Client: The target is a NIPSNAP domain-containing protein from Burkholderiaceae: MEHIFIELWKFKDSWKNAGVDVRTQYVENLLPALQGLLSAGIEIVAWGYNDPGMDRRADYDAFGVYRMPNRALFDEFQKAVAGSGWYDYFEHVNAGGTLVSPPDMLRQHIQLVMPGAAPGSGN

The starting nanobody is: QVQLVETGGGLVQPGGSLRLSCTASGFTDSNGMAHWVRQAPGKGLEWLSGIFASGDIGFYADSVKGRFTISRDNAKNTLYLQMNSLQPDDTAVYFCAKYGRVPGEPAQLYWGQGTQVTVSS

Consultant: The structures and binding effects are computed, not measured, and may be mistaken.

Client: Numbering each chain sequentially, what do the binder substitutions G32I, F52S and S54E do?

Consultant: In the starting binder, Gly32 in CDR1 grazes the target. In CDR2, Phe52 rests against target Leu37, Leu73, Glu76 and Ala80, and Ser54 hydrogen-bonds to that glutamate. The variant is a much poorer predicted binder, with no reliable placement. Losing the ring and putting an acid near target Glu76 could both contribute.

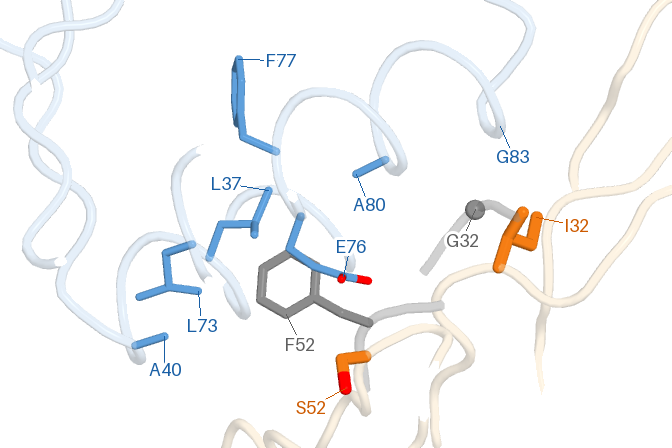
F52S and G32I, with old side chains gray, new ones orange, and target residues including Leu37, Leu73 and Gly83 blue. In every panel, a dashed line is a polar contact in that particular model; the text follows the consensus of the predictions, so the two can differ.

Client: What about F52R, R101Y and L109H?

Consultant: Besides Phe52, this changes two CDR3 residues: Arg101, which forms a salt bridge with target Asp88, and Leu109, which touches target Asn29. The combination is predicted to be very harmful. No dependable complex emerges, perhaps because it removes a charge pair and brings a charge to a largely hydrophobic patch.

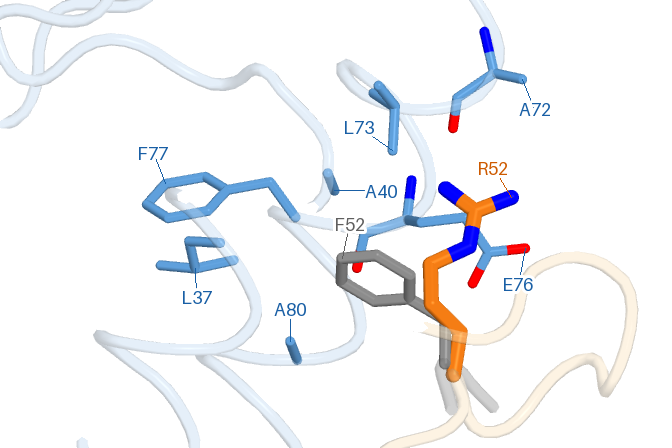
F52R, overlaid on the earlier pose, near target Leu37, Leu73 and Glu76.

Client: And N31S alone?

Consultant: The binder's Asn31, in CDR1, only brushes target Lys79, Ala80 and Gly83. Serine gives a poorer predicted binder than the start. It makes no lasting contact, and binder Phe59 loses target Ser39, but these small changes do not clearly explain the result.

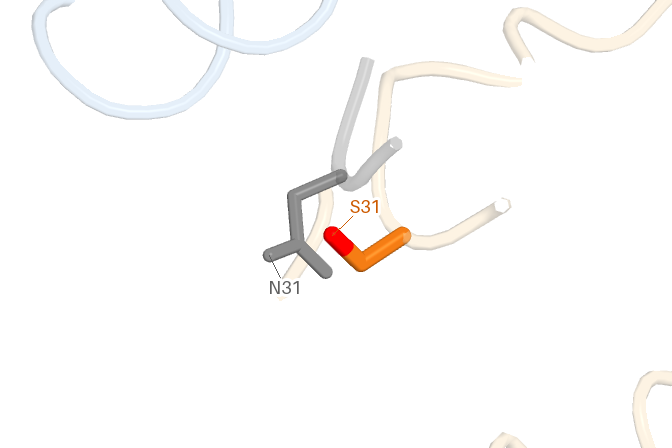
N31S, with no target residue near enough to be drawn.

Client: How does Y99G fare?

Consultant: Tyr99 in CDR3 hydrogen-bonds to the backbone of target Asn29 and lies against target Gly83 and Ser84. The substitution is predicted to be harmful. Glycine keeps none of these contacts, suggesting that this position needs a side chain that reaches the target.

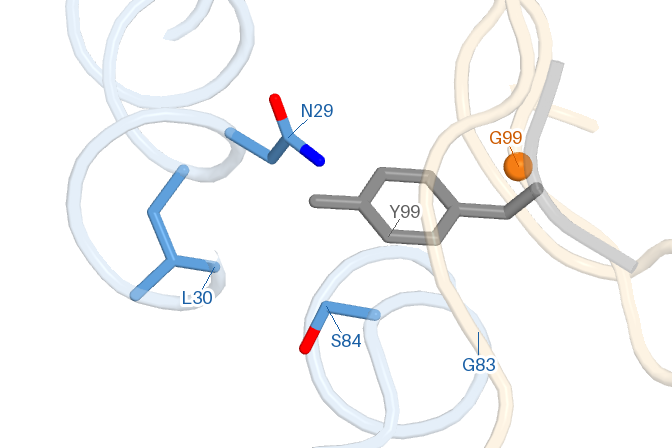
Y99G beside target Asn29, Leu30, Gly83 and Ser84.

Client: What if F52V, S54R and Y99H come together?

Consultant: Binder Phe52 and Ser54 meet the target around Glu76, while binder Tyr99 bonds to target Asn29. This is a far poorer predicted binder than the start. Val52 retains only target Glu76, Arg54 hardly engages that acid despite its opposite charge, and His99 keeps target Gly83 and Ser84 without the hydrogen bond. Any of these losses might matter.

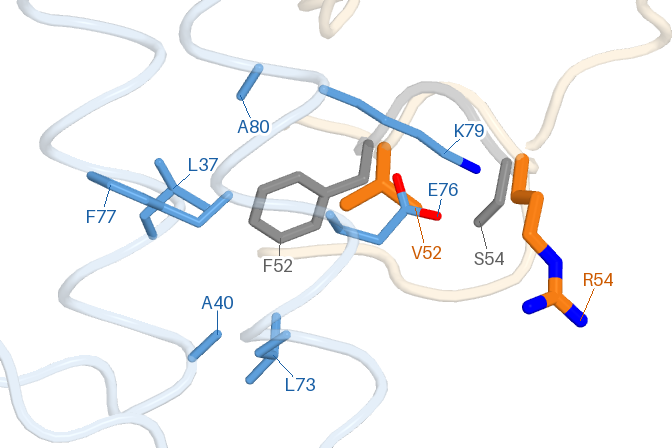
F52V and S54R near target Leu37, Leu73, Glu76 and Lys79.

Client: What does F52L do by itself?

Consultant: It replaces the ring lying against target Leu37, Leu73, Glu76 and Ala80 with a smaller, branched group. That is predicted to be very harmful, and the binder can no longer be placed with confidence. Hydrophobicity alone seems insufficient, so the ring's size and flat shape probably matter.

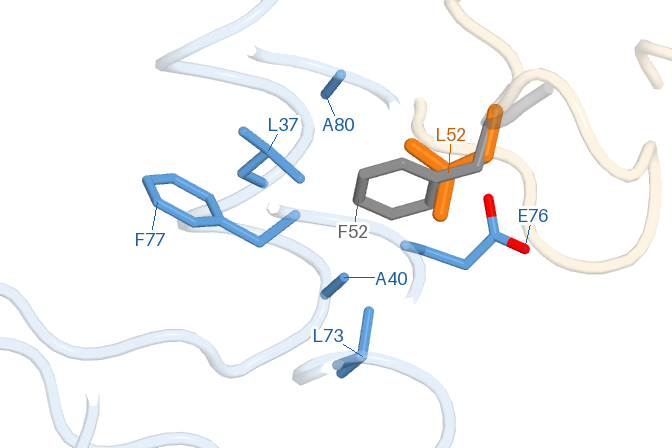
F52L among target Leu37, Leu73, Glu76 and Ala80.

Client: And F52L with F59I and P106H?

Consultant: Beyond Phe52, this alters Phe59 in CDR2, which touches target Gly36 and Ser39, and Pro106 in CDR3, which touches target Asp88 and Tyr89. The result is a much poorer predicted binder than the start, without a trustworthy pose. F52L could account for that alone, leaving the other effects unclear.

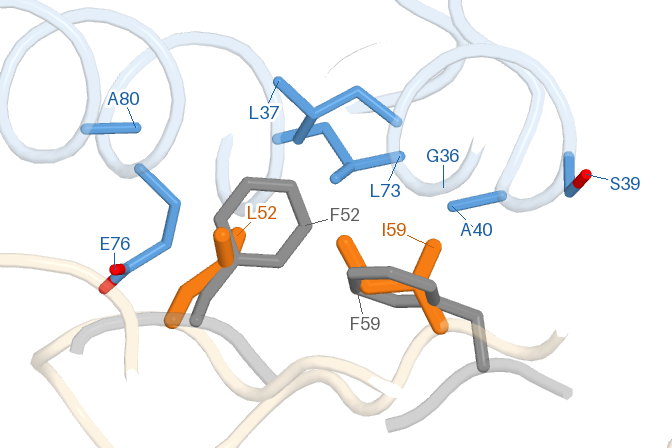
F52L and F59I near target Gly36, Leu37, Ser39 and Leu73.

Client: What happens with D56S, Y99W and A107V?

Consultant: Asp56 in CDR2 has no stable contact. In CDR3, Tyr99 meets target Asn29, Gly83 and Ser84, and the backbone of Ala107 hydrogen-bonds to target Asp88. Together the substitutions are predicted to be helpful, and all three carry forward in the best design so far.

Ser56 now hydrogen-bonds to target Glu76. Trp99 gives up the tyrosine's hydrogen bond but spreads across target Tyr26, Asn29, Leu30 and Ser84. Val107 keeps the backbone bond and adds target Ser84 and Gly85. Elsewhere, binder Phe59 gains target Leu73 and loses Ser39. Removing an acid near target Glu76 and enlarging the nonpolar surface may both help, though no substitution can be credited alone.

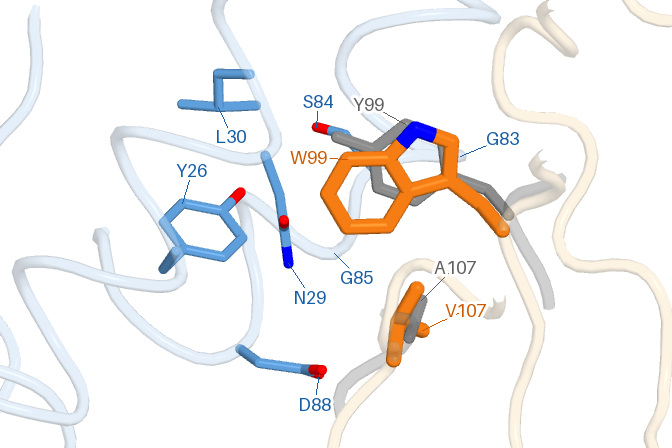
Y99W and A107V with target Tyr26, Asn29, Leu30, Ser84, Gly85 and Asp88.

Client: From there, what about F52I, F59I and P106Y?

Consultant: Binder Phe52 still covers the target's Leu37 and Leu73 patch, Phe59 meets target Gly36, Ala40 and Leu73, and Pro106 only skims target Asp88 and Tyr89. The variant is a poorer predicted binder than the best design so far. Tyr106 engages target Ser14, Asp88 and Tyr89, but Ile52 holds only target Glu76 and Ile59 only target Gly36. Binder Ser54 also loses its hydrogen bond. The CDR2 losses apparently outweigh any gain.

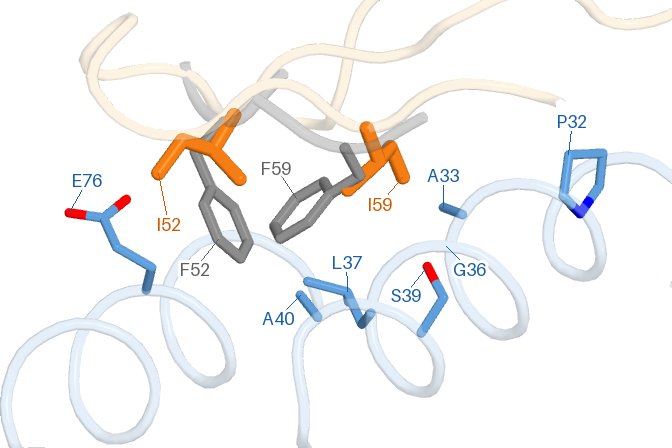
F59I and F52I near target Gly36, Leu37, Ala40 and Glu76.

Client: How about F52D, S56Y and W99H?

Consultant: These replace the binder's Phe52 ring on the leucine patch, the serine bonded to target Glu76, and the tryptophan reaching target Tyr26 and Leu30. The set is predicted to be very harmful, and no convincing pose results. A carboxylate against leucines is a plausible cause, though it is not isolated here.

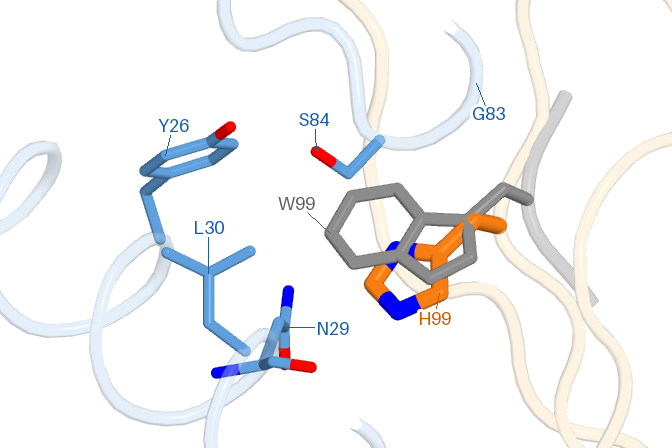
W99H, overlaid on the earlier pose, near target Tyr26, Asn29, Leu30 and Ser84.

Client: What does L109N do?

Consultant: Binder Leu109 leans on target Asn29. Asparagine there makes a poorer predicted binder. The contact survives, but binder Ser56 loses its bond to target Glu76 and binder Phe59 leaves target Leu73. The polar replacement may subtly shift how the nanobody sits.

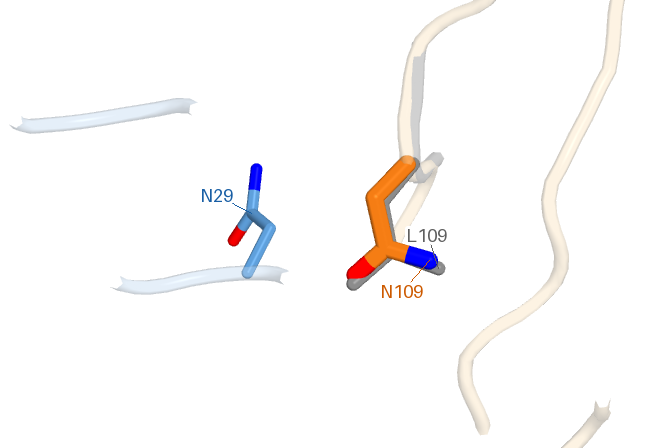
L109N beside target Asn29.

Client: And S30G, W99Y and V107A?

Consultant: Ser30 in CDR1 touches target Gly83 and hydrogen-bonds to its backbone. Binder Trp99 and Val107, both against target Ser84, revert to their starting identities. The combination is predicted to be very harmful. Gly30 makes no steady contact, Tyr99 regains its hydrogen bond but misses target Tyr26 and Leu30, and Ala107 keeps only its backbone bond. Thinner contact around target Gly83 to Gly85 may contribute.

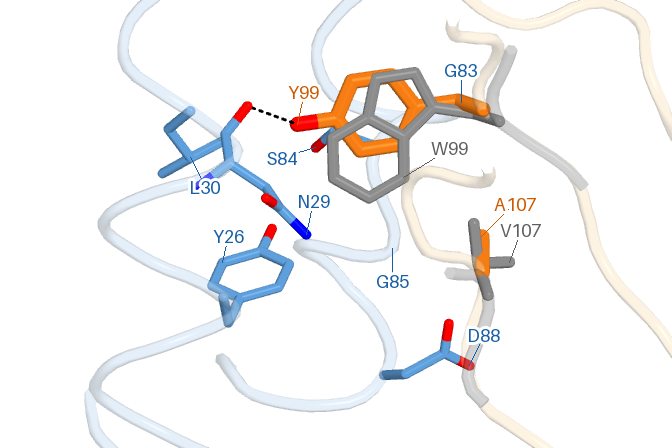
W99Y and V107A with target Tyr26, Asn29, Ser84, Gly85 and Asp88.

Client: What is the effect of G32F?

Consultant: Binder Gly32 sits lightly against target Ala80, Gly83 and Ser84. With phenylalanine, the variant is a far poorer predicted binder. The ring touches target Gly83, but binder Ser30 loses its hold on that residue, and binder Met33 loses target Leu37. There is probably too little room for bulk here.

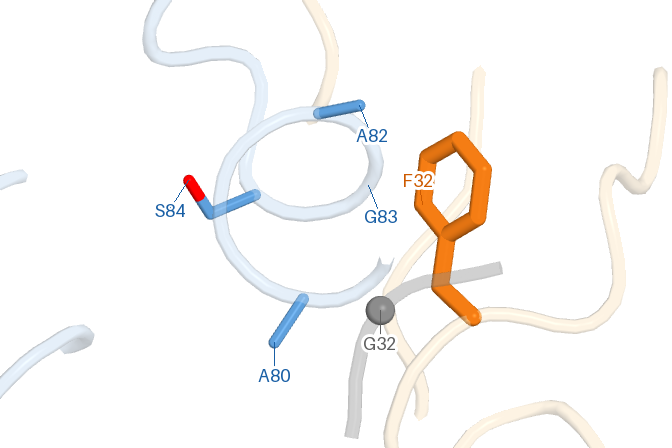
G32F near target Ala80, Ala82, Gly83 and Ser84.

Client: How does F59W compare?

Consultant: Binder Phe59 lies on target Gly36, Ala40 and Leu73. The substitution is predicted to be harmless, with no clear gain, and is not kept. Trp59 touches target Pro32 and Gly36, while binder Trp47 loses target Gln35 and Gly36 and binder Ser56 loses its hydrogen bond. The larger ring seems to be accommodated by rearranging contacts.

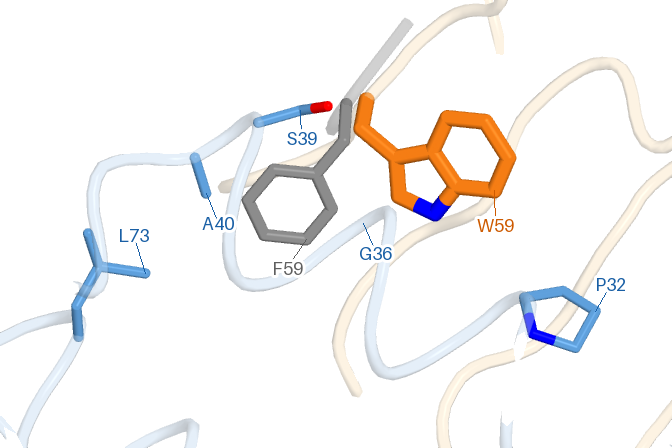
F59W near target Pro32, Gly36, Ala40 and Leu73.

Client: And F59M?

Consultant: This swaps the same ring, on target Gly36, Ala40 and Leu73, for a flexible nonpolar chain. It yields a better predicted binder, which becomes the best design so far. Met59 touches target Gly36 and Ala40 and adds no new partner, so contacts alone do not explain the gain. It may fit the helix surface more comfortably.

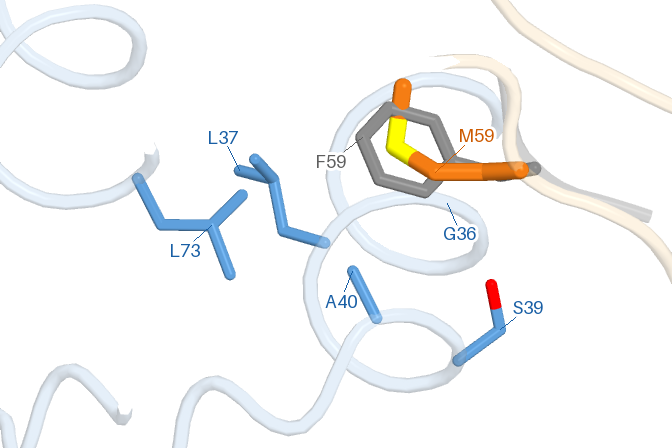
F59M near target Gly36, Leu37, Ala40 and Leu73.

Client: With that in place, what about W99E?

Consultant: Binder Trp99 spans target Tyr26, Asn29, Leu30 and Ser84. Glutamate is predicted to be harmless, leaving things about level, and tryptophan stays. Glu99 keeps only target Ser84, binder Ser30 loses target Gly83, and binder Leu109 gains target Pro32. The contacts do not readily explain this tolerance, but an aromatic ring appears dispensable here.

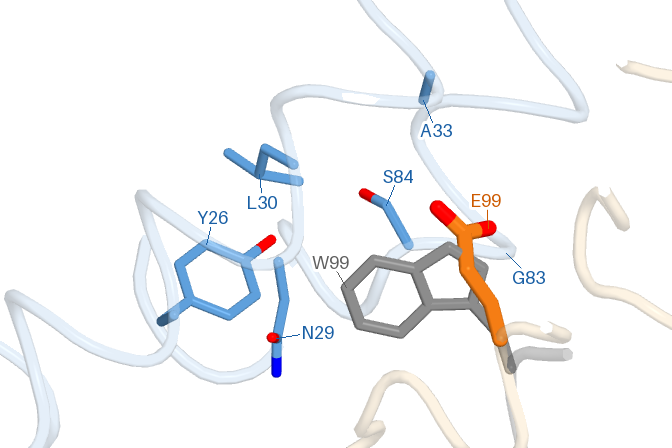
W99E among target Tyr26, Asn29, Leu30 and Ser84.

Client: What does S30G do alone?

Consultant: Binder Ser30 rests on target Gly83 and bonds to its backbone. Removing its side chain is predicted to be harmful. Gly30 has no lasting contact, and binder Met33 loses target Leu37. The missing hydrogen bond or a more flexible CDR1 could be responsible.

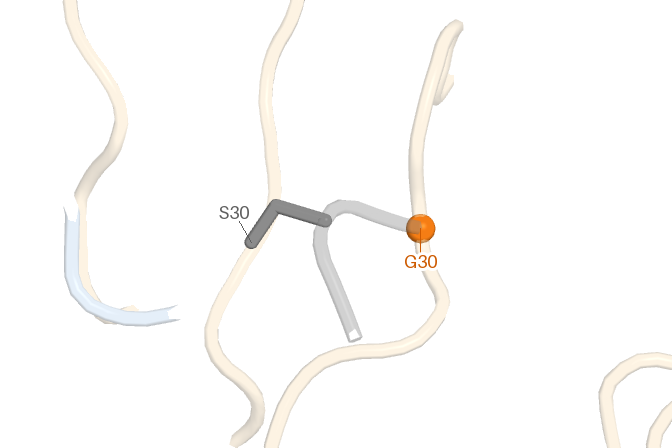
S30G, with the old binder overlaid on the new pose and no target residue near enough to be drawn.

Client: Which design is best overall?

Consultant: The best predicted binder carries D56S, F59M, Y99W and A107V, and its interface is modelled with confidence: QVQLVETGGGLVQPGGSLRLSCTASGFTDSNGMAHWVRQAPGKGLEWLSGIFASGSIGMYADSVKGRFTISRDNAKNTLYLQMNSLQPDDTAVYFCAKWGRVPGEPVQLYWGQGTQVTVSS

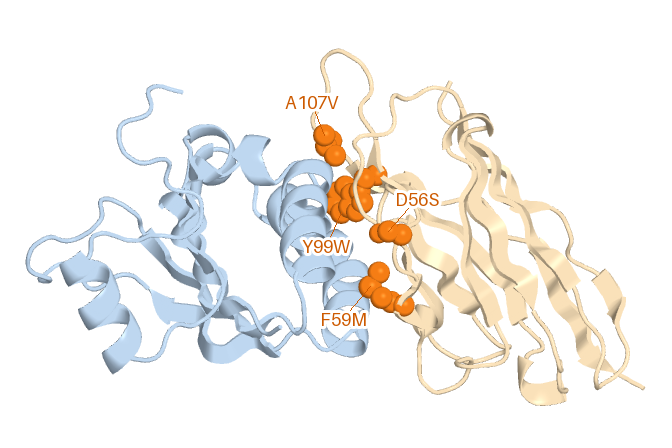
The whole final complex, with the target pale blue, the binder pale orange and side chains that differ from the start as orange spheres.

Client: So what does this target want from a binder?

Consultant: Most clearly, the predictions favor phenylalanine at binder position 52, against target Leu37, Leu73, Glu76 and Ala80. Every variant replacing it is a poorer predicted binder, even with leucine as the sole substitution. Single substitutions also support the binder's flexible Met59 over target Gly36 and Ala40, its Ser30 at target Gly83, its nonpolar Leu109 at target Asn29, and keeping its Asn31.

Binder position 99 seems to need a side chain reaching target Ser84, with tryptophan and glutamate about equal. Less certainly, because they change only in combinations, the predictions favor small hydrogen-bond donors at binder positions 54 and 56 facing target Glu76, and binder Arg101 and Val107 around target Asp88. They disfavor a bulky ring at binder position 32, glycine at 30 or 99, and giving up the ring at 52.